Changes to a nanobody against a Chitinibacteraceae WGR domain-containing protein

Target, a WGR domain-containing protein from Chitinibacteraceae (possibly one domain of it): MLFQSEDRWYRIEIDRDLFDLVVIRRWGGRKNKIHGERSQVVSSLAEATALANTYSKKRLKRGYVEINTNGSDHDNRR

Starting nanobody: QVQLQESGGGLVQAGGSLRLSCAASGSISSFDIVGWYRQAPGKQREFVAISYLETKVYAGSVKGRFTISRDNAKNTVYLQMNSLEPEDTAVYYCNVELDEDEYWGQGTQVTVSA

The site spanned a helical face of the target, from Glu47 to Arg62, and neighbouring strands carrying Arg25, Arg38 and Gln40. The nanobody's Ile33, Ile50 and Tyr52 lay against the helical face, while its acidic CDR3 met a cluster of target arginines and Lys58. Numbering is sequential along each chain, with no antibody scheme. All structures and outcomes here were predicted by computation, and none was checked by experiment. Each mutant was compared with the parent, the best design up to that point.

Tyr52Leu with Val57Asn, both in CDR2, gave a far poorer predicted binder. In the parent, Tyr52 lay across the target's Thr54, Lys57 and Lys58, and Val57 touched the target's Ala50. The mutant had no reliable pose, so its contacts could not show which change was responsible.

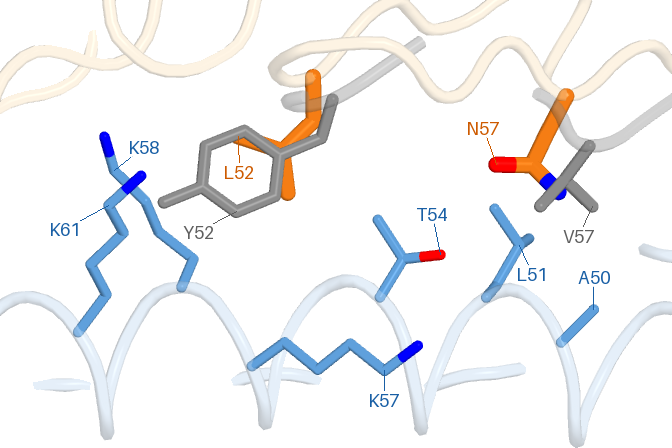
Tyr52Leu and Val57Asn near target Ala50, Thr54, Lys57 and Lys58, with old side chains in gray, new ones in orange and target residues in blue. Only one of the repeated predictions is pictured each time, with dashes for its possible hydrogen bonds; the description keeps to bonds found in a majority of the models.

Ile33Leu with Tyr52Phe left the modelled interaction about the same. In CDR1, leucine kept isoleucine's packing against the target's Tyr55 and Lys58 and also reached Thr54. Phenylalanine stayed on the target's Lys57 and Lys58 but traded Thr54 for Lys61, so the tyrosine hydroxyl seemed dispensable in this pairing. The parent was kept.

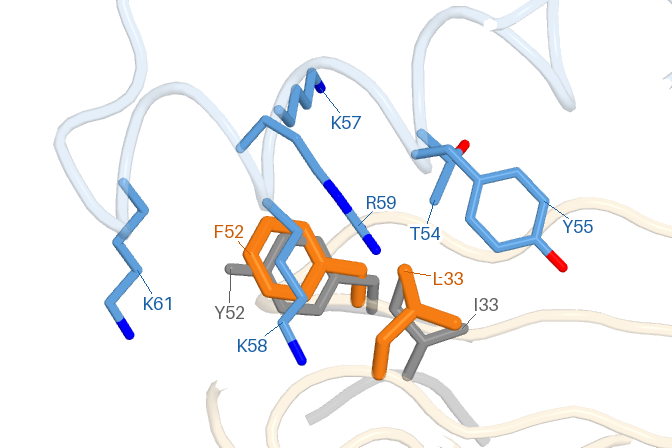
Ile33Leu and Tyr52Phe with target Thr54, Tyr55, Lys57, Lys58 and Lys61.

With Ile50Trp and Glu100Tyr, the modelled interaction got much weaker, and no dependable pose emerged. Ile50 in CDR2 had fitted against the target's Leu51, Thr54 and Tyr55, where tryptophan may be too bulky. Glu100 in CDR3 had touched the target's Arg8, hydrogen-bonded to Tyr64 and formed a salt bridge with Arg62, which an uncharged tyrosine cannot do.

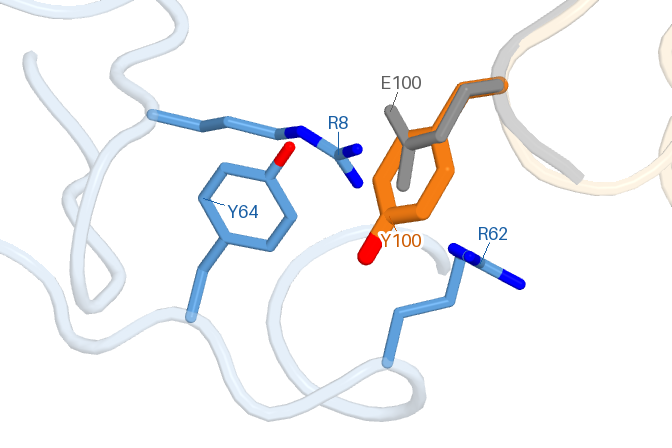
Glu100Tyr laid onto the parent's pose, with target Arg8, Arg62 and Tyr64.

Val57Met with Glu97Asp made no real difference to predicted binding, and neither was carried forward. Methionine touched the target's Ala50 as valine had. In CDR3, Glu97 had formed salt bridges with the target's Arg25, Lys58 and Arg59. The shorter aspartate lost Arg25 but held the others and packed against Tyr55, so retaining the charge may have cushioned the change.

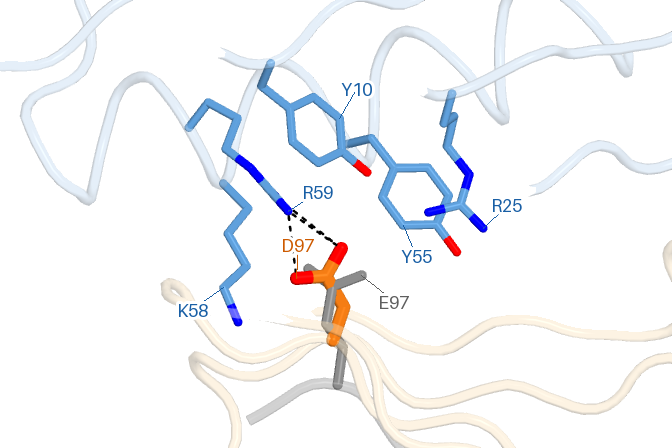
Glu97Asp with target Arg25, Tyr55, Lys58 and Arg59.

The mutant carrying Glu97Gln and Glu102Asp was a poorer predicted binder. Neutral glutamine replaced the salt bridges of Glu97 with hydrogen bonds to the target's Arg25 and Lys58. Asp102 still paired with the target's Arg38 but no longer with Arg25, and the nanobody's Asp32 lost its hold on target Lys58. Reduced charge pairing was a plausible cause.

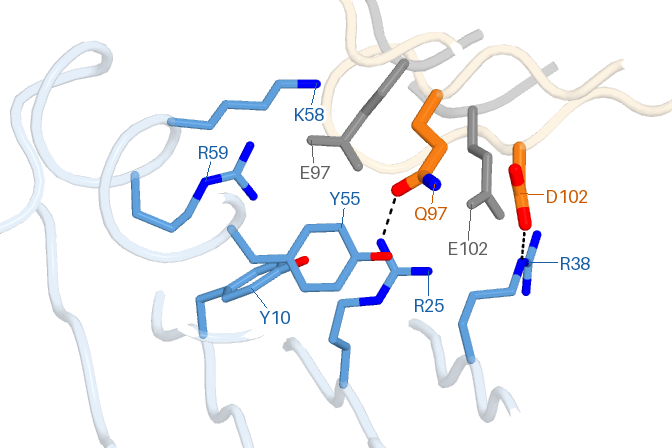
Glu97Gln and Glu102Asp with target Arg25, Arg38, Lys58 and Arg59.

Tyr52Arg and Asp99Glu together weakened the modelled interaction greatly, leaving the pose uncertain. Arginine put a positive charge where the ring had rested on the target's Lys57 and Lys58, and repulsion seemed likely. Glutamate kept the charge of Asp99, which had paired with the target's Arg62, though its extra length may also have mattered.

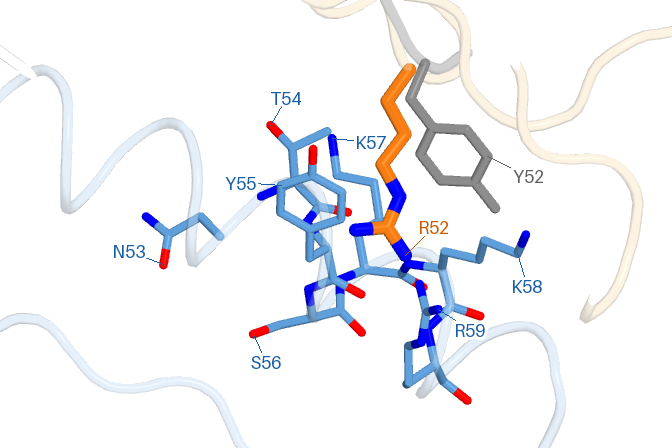
Tyr52Arg laid onto the parent's pose, with target Thr54, Lys57, Lys58 and Arg59.

Tyr52Leu with Glu97Asp produced a poorer predicted binder. Leucine touched the same target residues as tyrosine, and Asp97 paired with the target's Arg25 and Lys58 but not Arg59. The nanobody's Asp32 switched its salt bridge from Lys58 to Arg62, and its Tyr37 lost a hydrogen bond to target Tyr55. Since Glu97Asp had been tolerated alongside Val57Met, suspicion fell on losing the flat ring at 52.

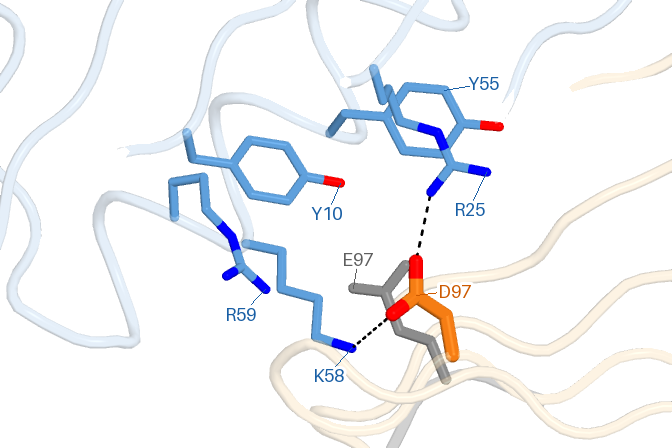
Glu97Asp with target Tyr10, Arg25, Lys58 and Arg59.

For Ile33Thr with Glu97Arg, the modelled interaction was far weaker and the pose unresolved. Arginine reversed the charge facing the target's Arg25, Lys58 and Arg59, probably turning attraction into repulsion. Threonine also offered less nonpolar surface to the target's Tyr55 than isoleucine had.

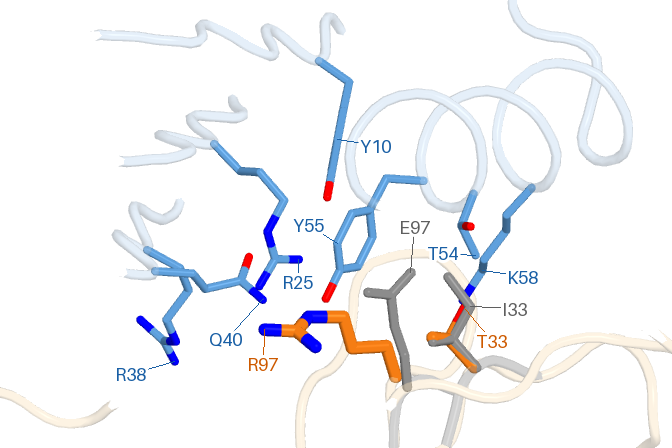
Ile33Thr and Glu97Arg laid onto the parent's pose, with target Arg25, Tyr55 and Lys58.

Ile33Val with Tyr52Phe was a poorer predicted binder. Valine still met the target's Tyr55 and Lys58, and phenylalanine its Lys57 and Lys58, but neither reached Thr54. This mutant differed from the Ile33Leu and Tyr52Phe pair only at position 33, suggesting that valine was too small there, at least beside Phe52.

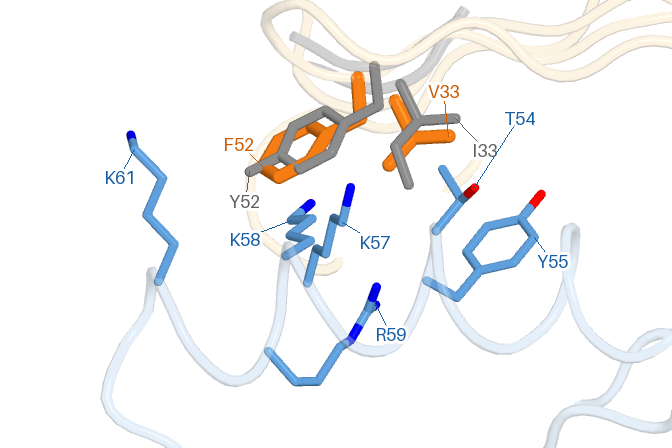
Ile33Val and Tyr52Phe with target Thr54, Tyr55, Lys57 and Lys58.

Combining Tyr52Glu and Tyr58Asn in CDR2 made the modelled interaction much weaker, with no trustworthy pose. The nanobody's Tyr58 had only grazed the target's Glu47. An acid at 52 might seem suited to the target's Lys57 and Lys58, but lysine also has a long hydrocarbon stem, and the ring's packing against those stems may have been worth more than a charge.

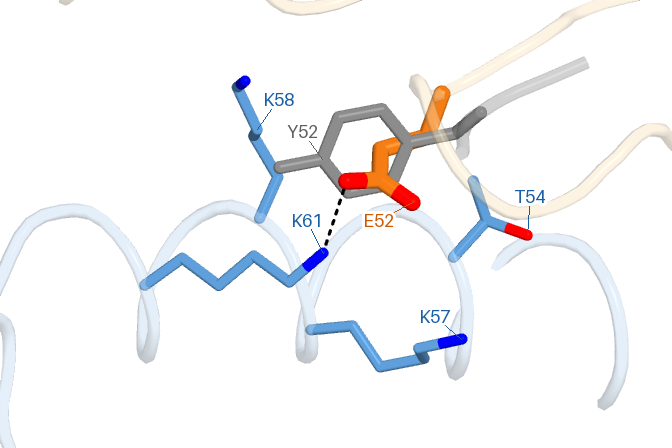
Tyr52Glu with target Thr54, Lys57, Lys58 and Lys61.

Ile50Asp with Val57Ile gave a much poorer predicted binder that could not be placed with confidence. Isoleucine was a modest enlargement next to the target's Ala50. Aspartate was the likelier cause, since it brought a charge to the largely nonpolar patch of target Leu51, Thr54 and Tyr55.

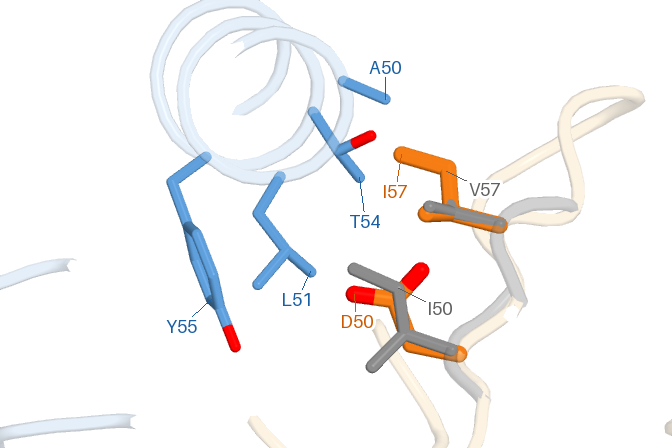
Ile50Asp and Val57Ile laid onto the parent's pose, with target Ala50, Leu51, Thr54 and Tyr55.

The modelled interaction got far weaker with Tyr52Trp and Glu97Gln, and the pose was unreliable. Glutamine removed the charge that had paired with the target's Arg25, Lys58 and Arg59, while tryptophan put a larger ring beside its Lys57 and Lys58. Either could have contributed.

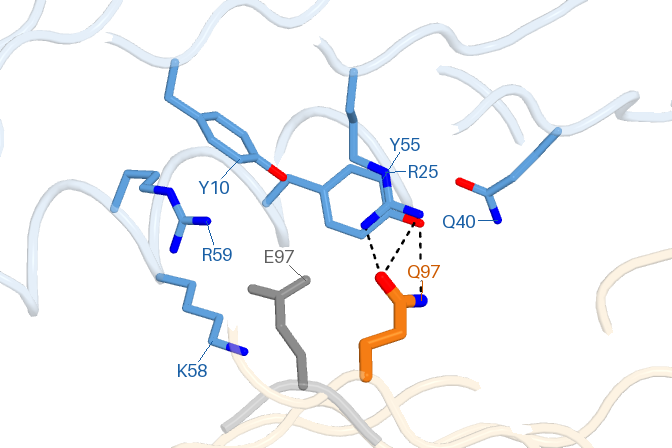
Glu97Gln with target Arg25, Tyr55, Lys58 and Arg59.

Val57Asn with Asp101Glu was a better predicted binder and became the parent. Asparagine touched the target's Ala50 as valine had, and CDR3 position 101 had no steady target contact before or after. Elsewhere, the nanobody's Glu100 gained a salt bridge to target Arg59, while its Tyr37 lost the hydrogen bond to target Tyr55. The changed residues' own contacts did not explain the gain, but Asn57 was evidently acceptable in this setting, unlike in the Tyr52Leu pairing.

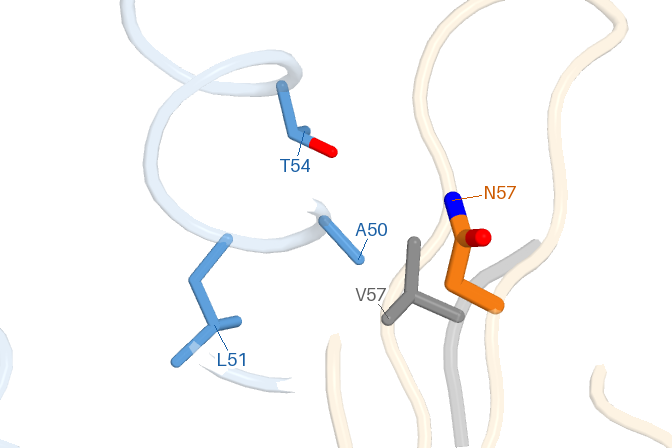
Val57Asn with target Ala50, Leu51 and Thr54.

Made on this new parent, Tyr52Leu with Glu102Asp weakened the modelled interaction. Leucine kept contact with the target's Lys57 and Lys58 and added Thr54, but the shorter Asp102 again held Arg38 and lost Arg25. The nanobody's Tyr37 also lost its hydrogen bond to target Gln40. Both changes had appeared in poorer mutants before, and their effects could not be separated.

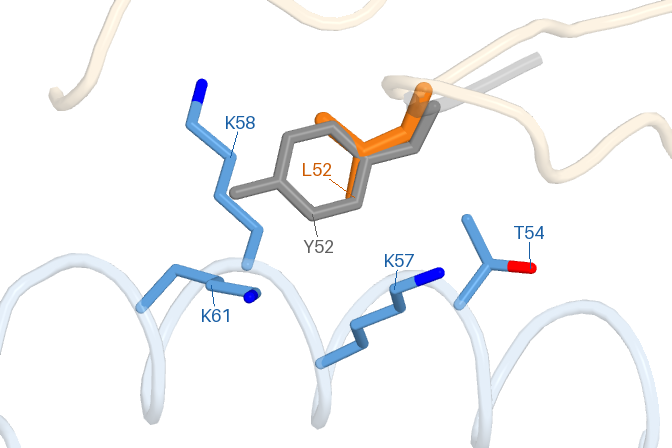
Tyr52Leu with target Thr54, Lys57, Lys58 and Lys61.

Tyr52Trp with Leu98Ile was a far poorer predicted binder. Tryptophan extended the ring's contacts to the target's Lys61, but the neighbouring Leu53 of the nanobody lost that lysine. In CDR3, Ile98 gave up leucine's faint contact with target Lys58, Asp99 lost a backbone hydrogen bond to the same residue, and Glu100 lost its salt bridge to Arg59. The larger ring may have displaced its neighbours, or the branched isoleucine may have altered the loop.

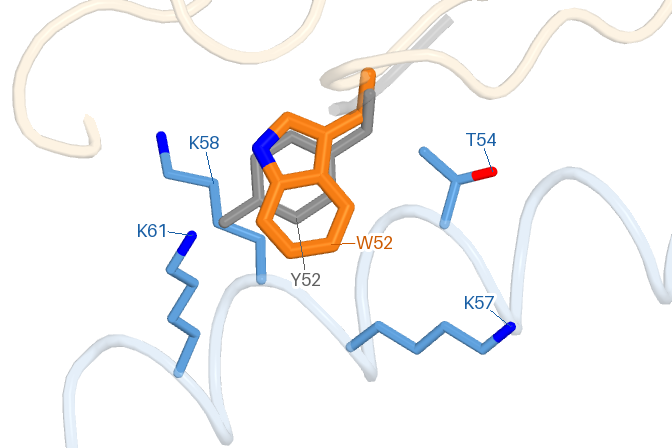
Tyr52Trp with target Thr54, Lys57, Lys58 and Lys61.

Tyr58Leu with Leu98Asn strengthened the modelled interaction, and this mutant became the parent. The nanobody's Leu58 had no steady target contact, whereas Asn98 made a backbone hydrogen bond with the target's Arg38, against which Glu97 now packed. The nanobody's Asn57 gained contact with target Leu51 and a hydrogen bond to Thr54, though Ile33 and Ile50 stopped touching that threonine. A better seating of CDR2 and CDR3 could explain the gain, but neither change was tested alone.

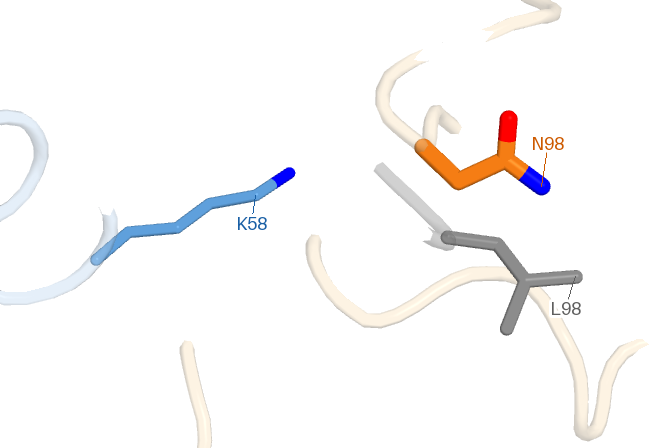
Leu98Asn with target Lys58.

Glu97Pro with Asp99Arg made the modelled interaction much weaker, and no convincing pose remained. In this parent, Glu97 paired with the target's Arg25 and Arg38, and Asp99 with its Lys58, Arg59 and Arg62. Proline removed one acid and constrained the backbone, while arginine replaced the other with a charge likely to be repelled.

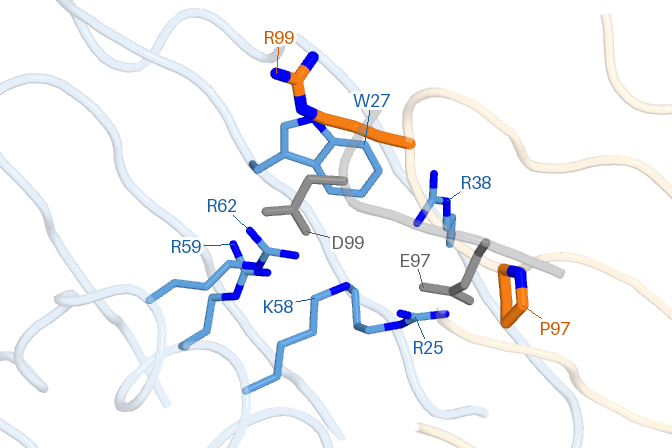
Glu97Pro and Asp99Arg laid onto the parent's pose, with target Arg25, Arg38, Lys58, Arg59 and Arg62.

Leu53Met with Asn57Pro, both in CDR2, left predicted binding essentially unchanged, so the parent stayed. Methionine rested on the target's Lys61 as leucine had. Proline lost the hydrogen bond to the target's Thr54 and only brushed Ala50 and Leu51, while the nanobody's Phe47 regained contact with target Glu47. That hydrogen bond therefore did not appear essential.

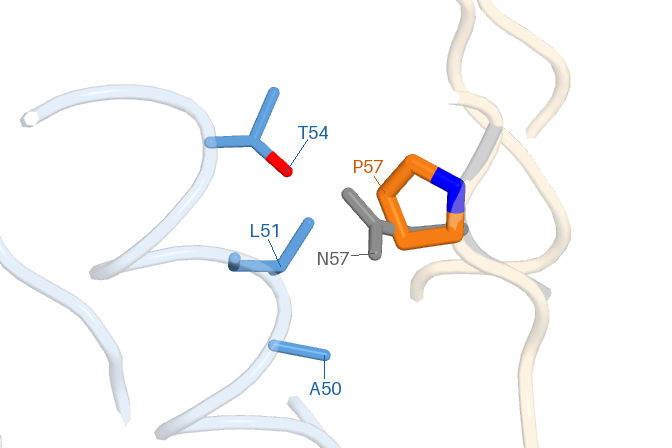
Asn57Pro with target Ala50, Leu51 and Thr54.

The best design overall carried Val57Asn, Tyr58Leu, Leu98Asn and Asp101Glu. It was a far better predicted binder than the starting nanobody, and its interface was modelled with confidence.

Final nanobody: QVQLQESGGGLVQAGGSLRLSCAASGSISSFDIVGWYRQAPGKQREFVAISYLETKNLAGSVKGRFTISRDNAKNTVYLQMNSLEPEDTAVYYCNVENDEEEYWGQGTQVTVSA

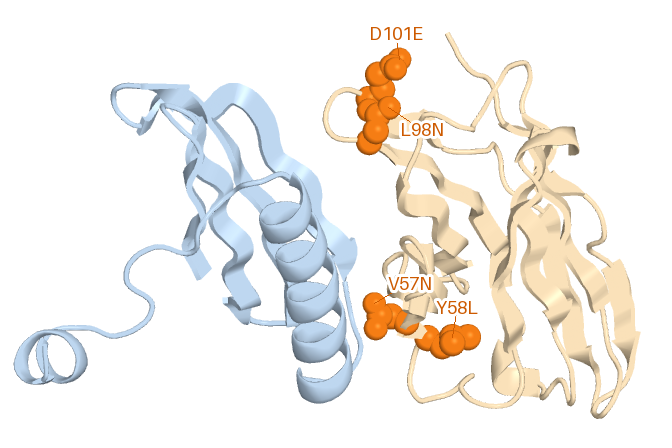
The final complex, with the target in pale blue, the nanobody in pale orange and side chains that differ from the start as orange spheres.

Against this target, the predictions favored acids facing the basic cluster. In the final design, the nanobody's Glu97 paired with target Arg25 and Arg38, Asp99 with Lys58, Arg59 and Arg62, and Asp32 with Lys58 and Arg62. Backbone hydrogen bonds tied the nanobody's Asn98 and Glu101 to target Arg38. Aspartate could be tolerated at 97, but every mutant that removed an acid at 97, 99 or 100, or shortened Glu102, fared worse.

On the helical face, the predictions favored isoleucine or leucine at nanobody position 33 and isoleucine at 50, both against target Tyr55. Position 52 suited tyrosine, or phenylalanine when paired with Leu33, lying over target Lys57 and Lys58. The unchanged framework residues Tyr37 and Phe47 held the target's Gln40, Val41 and Leu51. Nanobody position 57 was more permissive, and both gains came from changes to residues with little initial contact. Because changes came in pairs, individual effects remained inferences, but the predictions argued against positive charge at 52, 97 or 99, tryptophan or aspartate at 50, leucine, glutamate or tryptophan at 52, and a smaller side chain at 33.